Client: The site centres on a tryptophan in one of the target's strands. The target is a beta-glucanase from Gammaproteobacteria, possibly a single domain of it: MNKILTFFATALLAIGCSSTLSPQAPATQAPAVLDYGDHTSQTLTTNAWKALIAGNYEHAIKYTEKCAELYEDRARAMQASLKAKAHIDKVHDYWALNDVGTSYFIKGEALTKLGKKNEAVAAYKVVRDELFYAQAWDPKGWFWSPADAAYPKINALSGDF

My starting design is a 63-residue minibinder: QAYRRFTREEAERLSRRYFEELGVEDVEAKVEDFLEMFDSGFEIYRDMAQASARTIRRYLASQ

Backbone model:
Amino acid sequence: MNKILTFFATALLAIGCSSTLSPQAPATQAPAVLDYGDHTSQTLTTNAWKALIAGNYEHAIKYTEKCAELYEDRARAMQASLKAKAHIDKVHDYWALNDVGTSYFIKGEALTKLGKKNEAVAAYKVVRDELFYAQAWDPKGWFWSPADAAYPKINALSGDF
Amino acid sequence: QAYRRFTREEAERLSRRYFEELGVEDVEAKVEDFLEMFDSGFEIYRDMAQASARTIRRYLASQ
Repeated sequence: MNKILTFFATALLAIGCSSTLSPQAPATQAPAVLDYGDHTSQTLTTNAWKALIAGNYEHAIKYTEKCAELYEDRARAMQASLKAKAHIDKVHDYWALNDVGTSYFIKGEALTKLGKKNEAVAAYKVVRDELFYAQAWDPKGWFWSPADAAYPKINALSGDF
Repeated sequence: QAYRRFTREEAERLSRRYFEELGVEDVEAKVEDFLEMFDSGFEIYRDMAQASARTIRRYLASQ
């Protein structure tokens, strides 16, 4: 197994860099159109994580929504094809399931940070209840279950088990 | 209970067994990496480490 799709920042770099920032012209109105890159699920989930870590919660949500728009049907087919989480040797085969499931978890995190509690619960419930065989790769060398991570998040936000 | 938080000792034991079973080159380095995430000052990383420990326990139980 040589290629694992990963999307986790290895370390939070606290760079107290004093750089010269040009003031933006006033009248900046709408957010710029996001760059979705090559539109692969890997790029979209990687960018969603980067946006979340940077505190760009609305951008994180947009990346996760694009990932779901393009790949959720495949993710659901992969979920339906499984009777248990895939064995570690086959986890990569379920790339759409993994990345869409992870995207719903990221969306839950971003919505929580925006104070949108009910929407966050709804996002977490998709991965907990519908995409629960998704497995996310940590670049330091292990998998984790976004559904398992979502469960206590839902409980904390709603008291739902 | 399945969603009770793991102690650090449990996480160390589980991750060591996991990396040993996978046959990684430097088990101790991987355990240290895992525990660094487990001990992170950032809640999201601690939560991900807890979810990772649950995944590892499930994998080891299925062997």

Consultant: That is the target's Trp142, which lies against Phe19, Phe34 and Met37 of the binder. All structures and binding effects here come from modelling, with no experimental test. Each mutant is built on the incumbent, the best design so far, and compared with it.

Client: What about Tyr18Leu with Asp47Tyr?

Consultant: Tyr18, in the binder's first helix, grazes the target's Ile88 and Gly141 to Phe143. Asp47, in the third, forms a salt bridge with the target's Lys153. Predicted affinity falls sharply, and no reliable complex emerges. Losing the charge pair may matter, but the two substitutions cannot be separated.

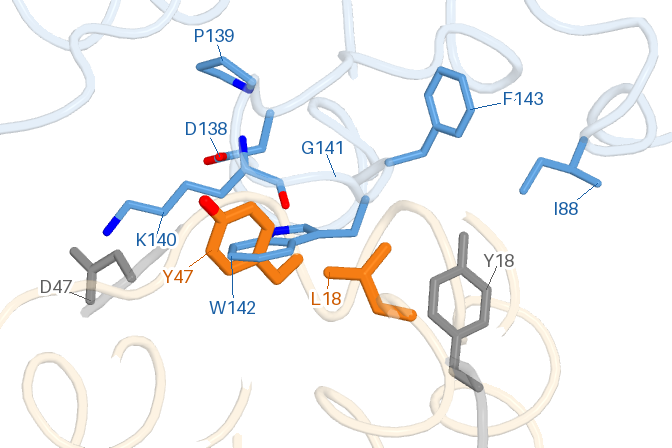
Tyr18Leu and Asp47Tyr on the earlier pose, with old side chains gray, new ones orange and target residues, including Ile88 and Trp142, blue. These views use one predicted model apiece and draw its polar contacts as dashes; a bond that most other predictions lack is treated as absent in the text.

Client: And Lys30Glu?

Consultant: Lys30, in the second helix, hydrogen-bonds to the backbone of the target's Lys140. Predicted affinity falls, leaving the pose uncertain. Glutamate presumably cannot replace lysine as a hydrogen-bond donor.

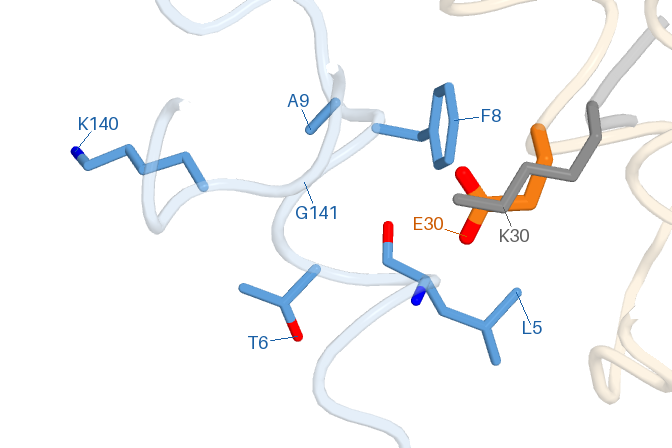
Lys30Glu near the target's Lys140 and Gly141.

Client: What does Met48Asn do?

Consultant: Met48, in the third helix, rests against the target's Phe8 and Trp144. There is a large fall in predicted affinity, with no dependable pose. Asparagine is probably too short and polar for these aromatic neighbours.

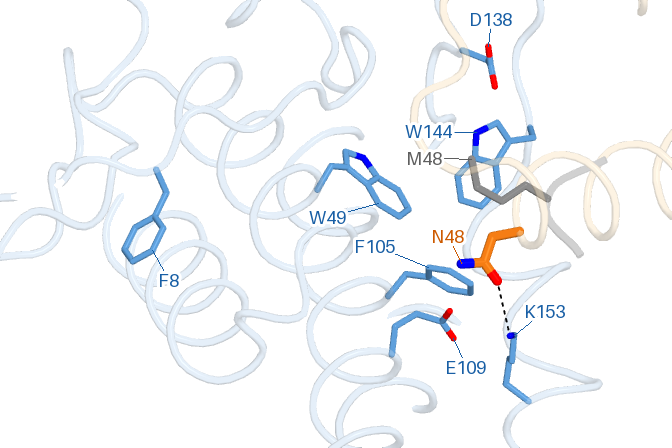
Met48Asn with the target's Phe8, Trp49 and Trp144.

Client: Suppose I combine Tyr3Lys and Thr55Phe.

Consultant: Tyr3, in the opening loop, contacts the target's Asp148 and Tyr151. Thr55, in the third helix, meets the target's Trp144 and hydrogen-bonds to its Ser145 backbone. Predicted affinity falls, and the placement is unclear. Removing either the tyrosine ring or the threonine hydroxyl could be responsible.

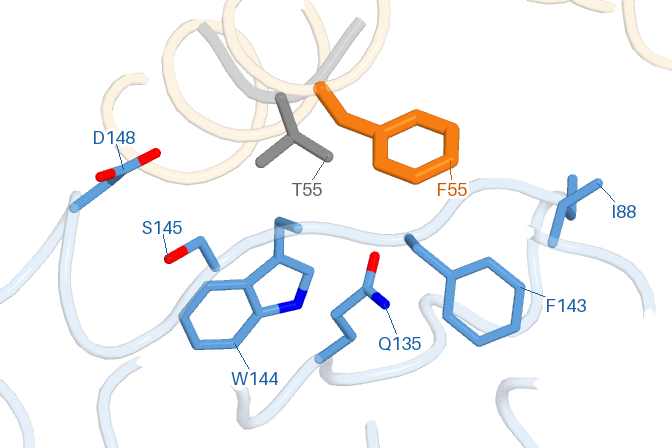
Thr55Phe on the earlier pose, beside the target's Trp144 and Ser145.

Client: How about Tyr18Met alone?

Consultant: Tyr18 only brushes the target around Ile88 and Trp142. Predicted affinity probably falls, though that is uncertain, as is the pose. Such light contacts explain little; the ring may help support the binder itself.

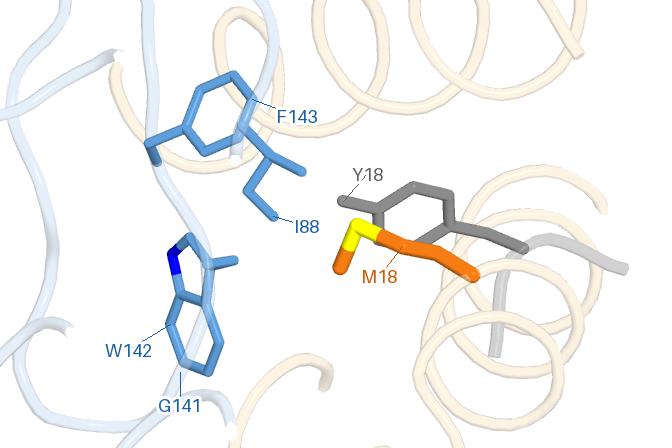
Tyr18Met near the target's Ile88 and Trp142.

Client: And Asp47Gln with Thr55Gly?

Consultant: Asp47 pairs with the target's Lys153, and Thr55 bonds to its Ser145 backbone. Predicted affinity falls steeply, without a trustworthy complex. Neither replacement can make the same side-chain interaction, and glycine may also loosen the helix, so the blame cannot be assigned.

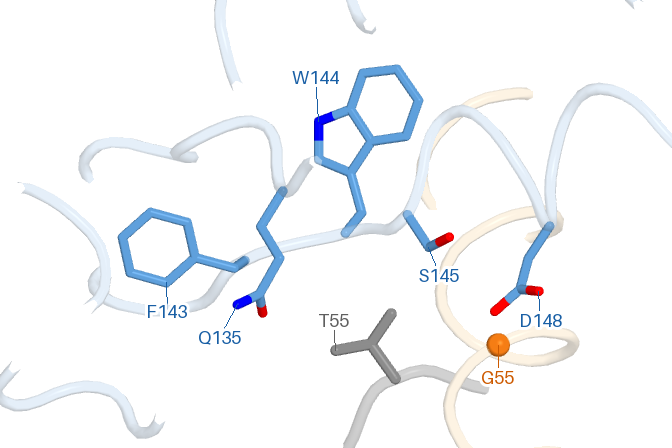
Thr55Gly beside the target's Trp144 and Ser145.

Client: What about Asp47Phe by itself?

Consultant: Here only the aspartate facing the target's Lys153 changes. Predicted affinity again falls far, and the binder finds no settled position. Tyrosine, glutamine and phenylalanine all lack the negative charge, which suggests the salt bridge matters, although only this mutant isolates the position.

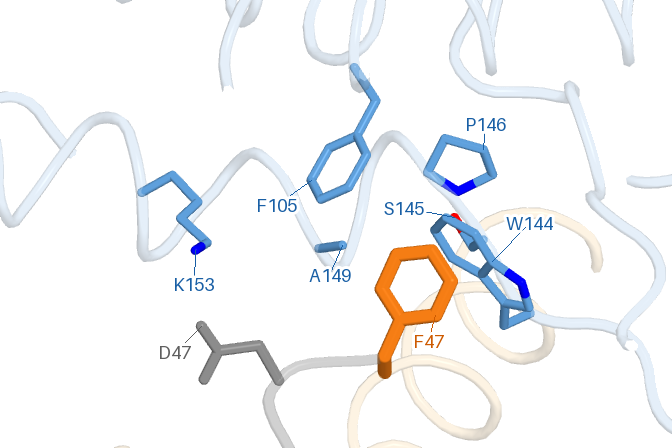
Asp47Phe on the earlier pose, near the target's Ala149 and Lys153.

Client: How does Tyr45Arg fare?

Consultant: Tyr45, early in the third helix, lies against the target's Phe8. Predicted affinity falls, and the complex is poorly defined. A flexible, charged chain is likely a poor stand-in for the ring's flat surface.

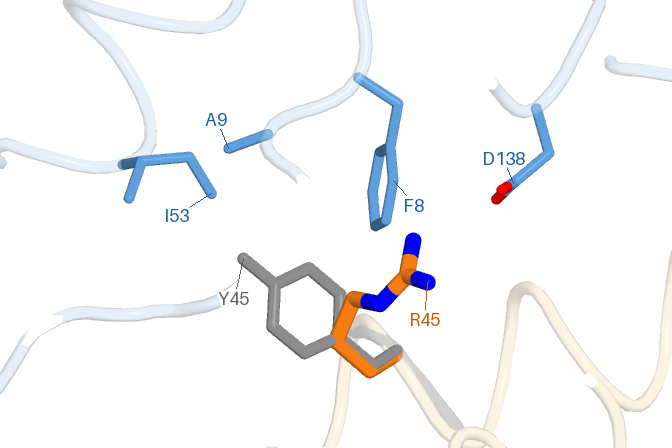
Tyr45Arg on the earlier pose, near the target's Phe8 and Ile53.

Client: And Asp33Glu?

Consultant: Asp33, in the second helix, sits against the target's Lys140 and Trp142. Predicted affinity rises, making this mutant the incumbent. Glu33 touches both more lightly, and the binder's Glu36 loses its salt bridge to Lys140. Meanwhile the binder's Ile44 gains the target's Trp49, and Thr55 gains its Phe143. The benefit may be indirect, through a slight reseating or glutamate's greater liking for helices.

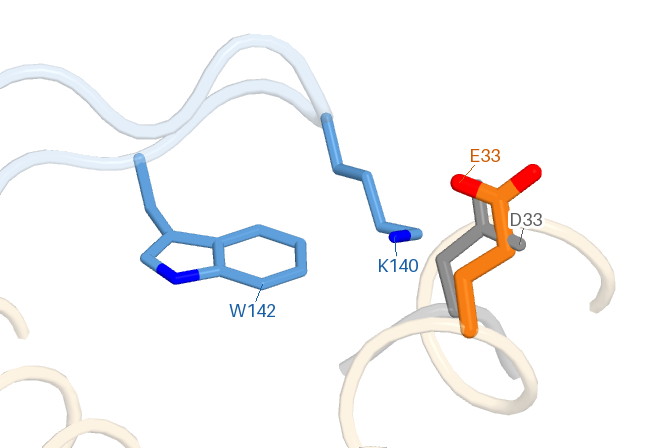
Asp33Glu beside the target's Lys140 and Trp142.

Client: What happens with Ile44Thr?

Consultant: Ile44, in the third helix, nestles among the target's Trp49, Phe105 and Glu109. Predicted affinity falls heavily, with no credible pose. Threonine keeps the branching but is smaller and polar, so it probably covers this aromatic patch poorly.

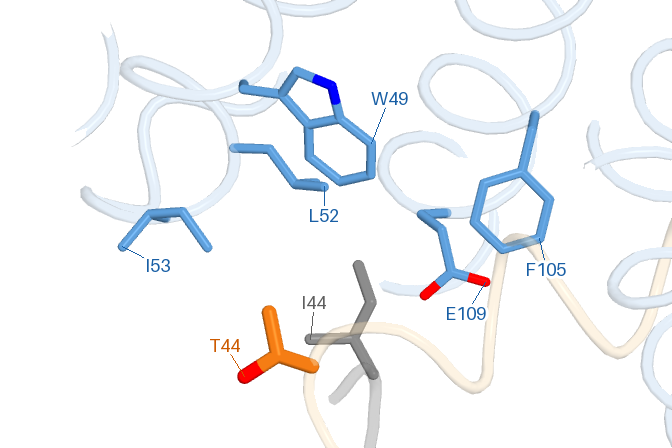
Ile44Thr on the earlier pose, with the target's Trp49, Phe105 and Glu109.

Client: And next door, Glu43Asp?

Consultant: Glu43 makes only glancing contact with the target's Lys153. The fall in predicted affinity is large, and the pose is unresolved. With the charge retained, the contacts do not explain this; the shorter side chain might unsettle the helix.

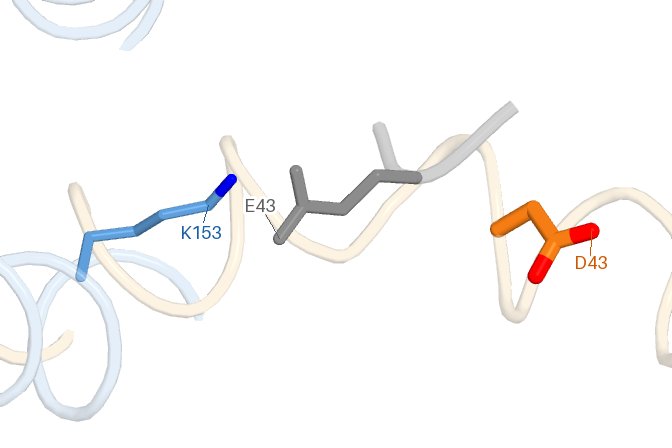
Glu43Asp on the earlier pose, near the target's Lys153.

Client: What about Tyr18Gln with Glu33Asp?

Consultant: Tyr18 now leans on the target's Ile88 and Trp142, while Glu33 skims its Lys140 and Trp142. Predicted affinity falls markedly, and no clear complex forms. Reversing the earlier gain probably costs something, but the starting design holds a pose with Asp33, so losing the ring likely contributes too.

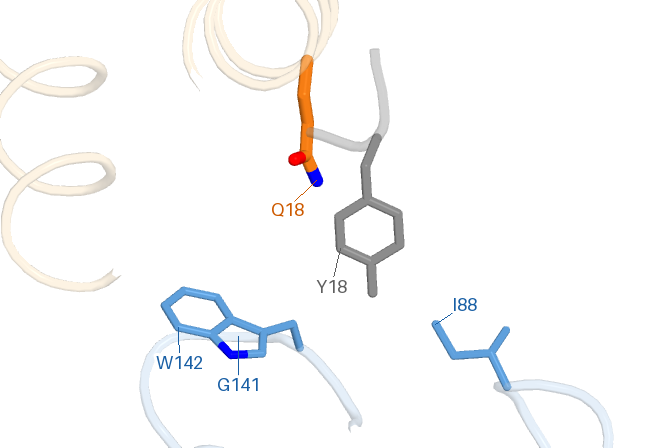
Tyr18Gln on the earlier pose, near the target's Ile88 and Trp142.

Client: And Ser52Ala with Ser62Gln?

Consultant: Ser52, in the third helix, hydrogen-bonds to the target's Trp142. Ser62, near that helix's end, has no lasting contact. Predicted affinity rises greatly, and both substitutions enter the incumbent. Ala52 fits against Trp142, Gln62 just reaches the target's His87, and the binder's Glu33 settles against Lys140. A small nonpolar group may suit the tryptophan better than a hydroxyl, but neither substitution is assessed alone.

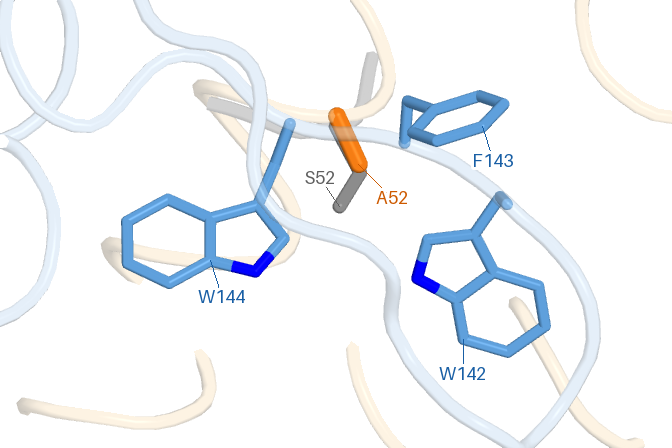
Ser52Ala with the target's Trp142, Phe143 and Trp144.

Client: What does Tyr3His do?

Consultant: Tyr3 hydrogen-bonds to the target's Asp148 and lies against that residue and Tyr151. Predicted affinity is essentially unchanged, so the incumbent stays. His3 keeps only the Tyr151 contact, suggesting that the bond to Asp148 is dispensable.

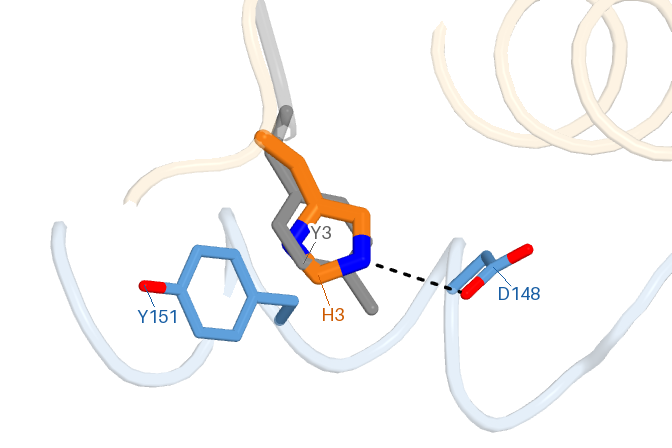
Tyr3His beside the target's Asp148 and Tyr151.

Client: How about Ala52Gln?

Consultant: Ala52 is in direct contact with the target's Trp142. Predicted affinity falls a long way, and the pose becomes unreliable. Serine and alanine both fit here, so glutamine is probably too large.

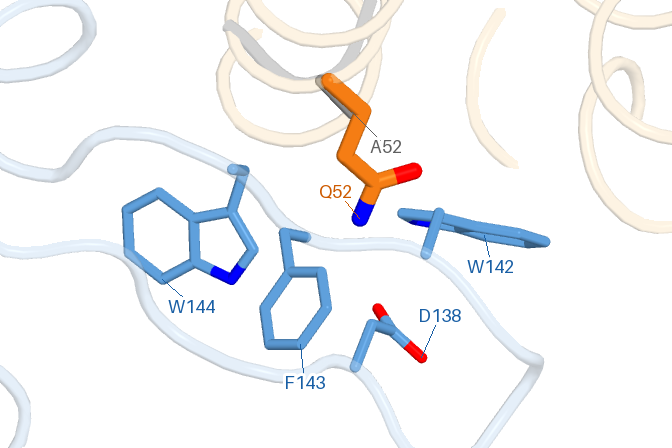
Ala52Gln on the earlier pose, by the target's Trp142 and Trp144.

Client: And Arg58Tyr?

Consultant: Arg58, late in the third helix, forms a salt bridge with the target's Asp148 but also sits against its positively charged Lys85. Predicted affinity rises, and this mutant becomes the incumbent. Tyr58 keeps the Lys85 contact and gives up the bridge. Elsewhere, the binder's Phe42 meets the target's Pro23, while Tyr45 and Tyr59 gain hydrogen bonds to the target backbone at Leu21 and Ala86, respectively. Relief of charge repulsion plausibly helps.

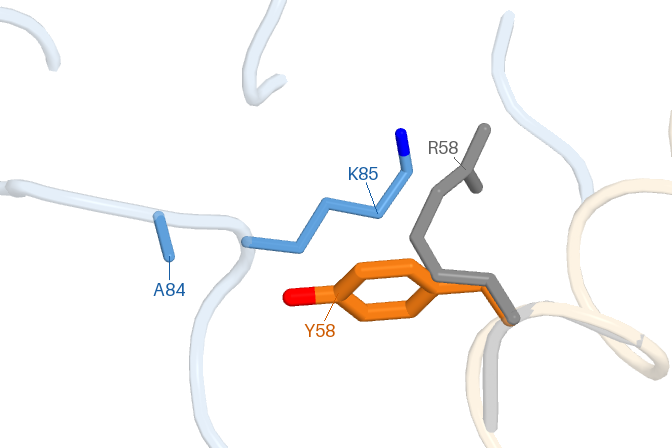
Arg58Tyr, with the old binder laid onto the new pose, near the target's Ala84 and Lys85.

Client: What about Leu22Phe?

Consultant: Leu22, in the first helix, lightly touches the target's Asn2, Ile4 and Ile88. Predicted affinity holds about level, and leucine is kept. Phe22 sits against the target's Ile4, Leu5 and Ile88, but extra contact at this edge apparently adds little.

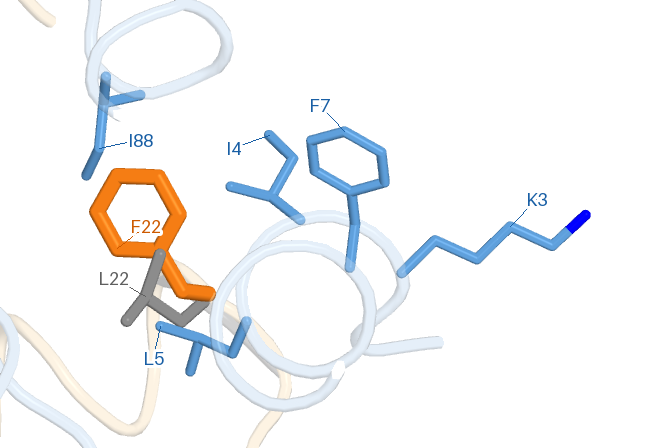
Leu22Phe with the target's Ile4, Leu5 and Ile88.

Client: And Tyr45Ala?

Consultant: Tyr45 now lies along the target's Ser18, Leu21 and Pro23, hydrogen-bonding to the Leu21 backbone. Predicted affinity falls sharply. Ala45 makes no persistent contact, the binder shifts, and its Phe42 loses the target's Pro23. Together with the arginine result, this suggests that tyrosine helps hold the binder in place.

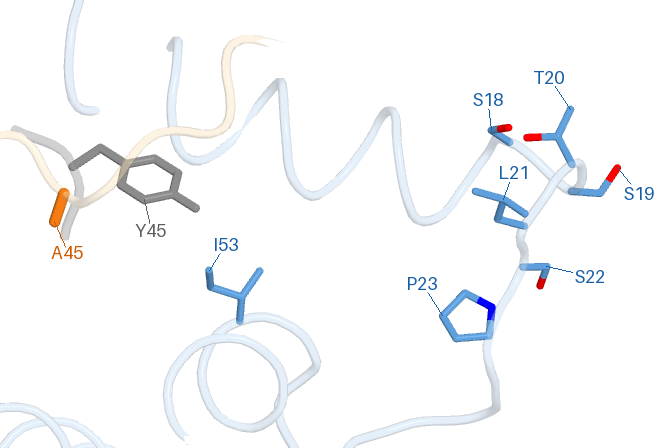
Tyr45Ala beside the target's loop from Ser18 to Pro23.

Client: What happens with Tyr59Phe?

Consultant: Tyr59, in the third helix, contacts the target's Ile88 and Gln135, with hydrogen bonds to Gln135 and the Ala86 backbone. Predicted affinity hardly moves, so tyrosine stays. Phe59 lacks those bonds but lies against the target's Ile88 and Phe143, so nonpolar contact may make up for the hydroxyl.

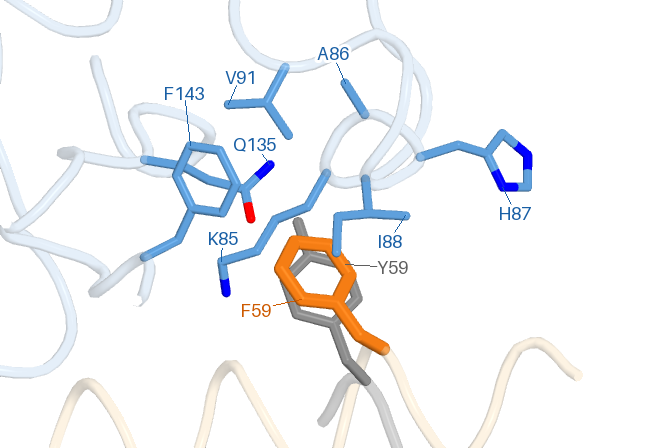
Tyr59Phe among the target's Ala86, Ile88, Gln135 and Phe143.

Client: Which design is best overall?

Consultant: The one carrying Asp33Glu, Ser52Ala, Arg58Tyr and Ser62Gln. Its predicted affinity is far above that of the start, and its interface is modelled with confidence. Its sequence is: QAYRRFTREEAERLSRRYFEELGVEDVEAKVEEFLEMFDSGFEIYRDMAQAAARTIRYYLAQQ

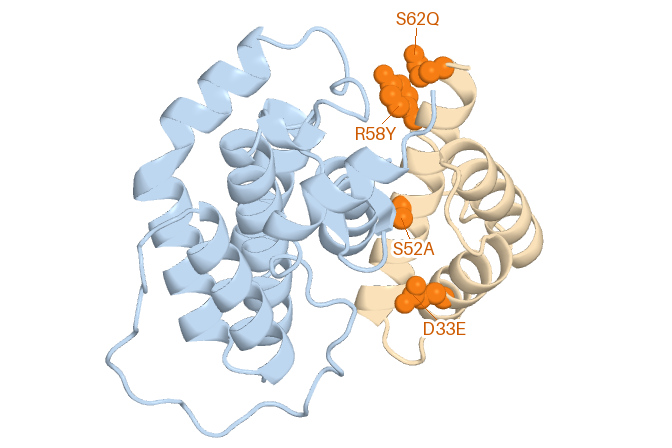
The final complex, with the target pale blue, the binder pale orange and side chains that differ from the start as orange spheres.

Client: So what does this target want from a binder?

Consultant: The predictions favor a nonpolar face over the target's tryptophans. On the binder, Phe19, Phe34 and Met37 surround Trp142, a small residue at 52 fits against Trp142 and Trp144, and sizeable hydrophobic side chains at 44 and 48 serve the Trp49 patch. Tyrosine is favored at 45 and probably at 18.

Around that face, the predictions favor Asp47 opposite the target's Lys153, Lys30 for its Lys140 backbone, glutamate at 33 and 43, and tyrosine at 58 beside its Lys85. Thr55 bonds to the target's Ser145 backbone, though it is never changed alone. Binder positions 3, 22 and 59 tolerate similar side chains.

The predictions argue against small polar residues at 44 or 48, bulk at 52, charge reversal at 30, shortening Glu43, and removing the charge at 47 or the ring at 45.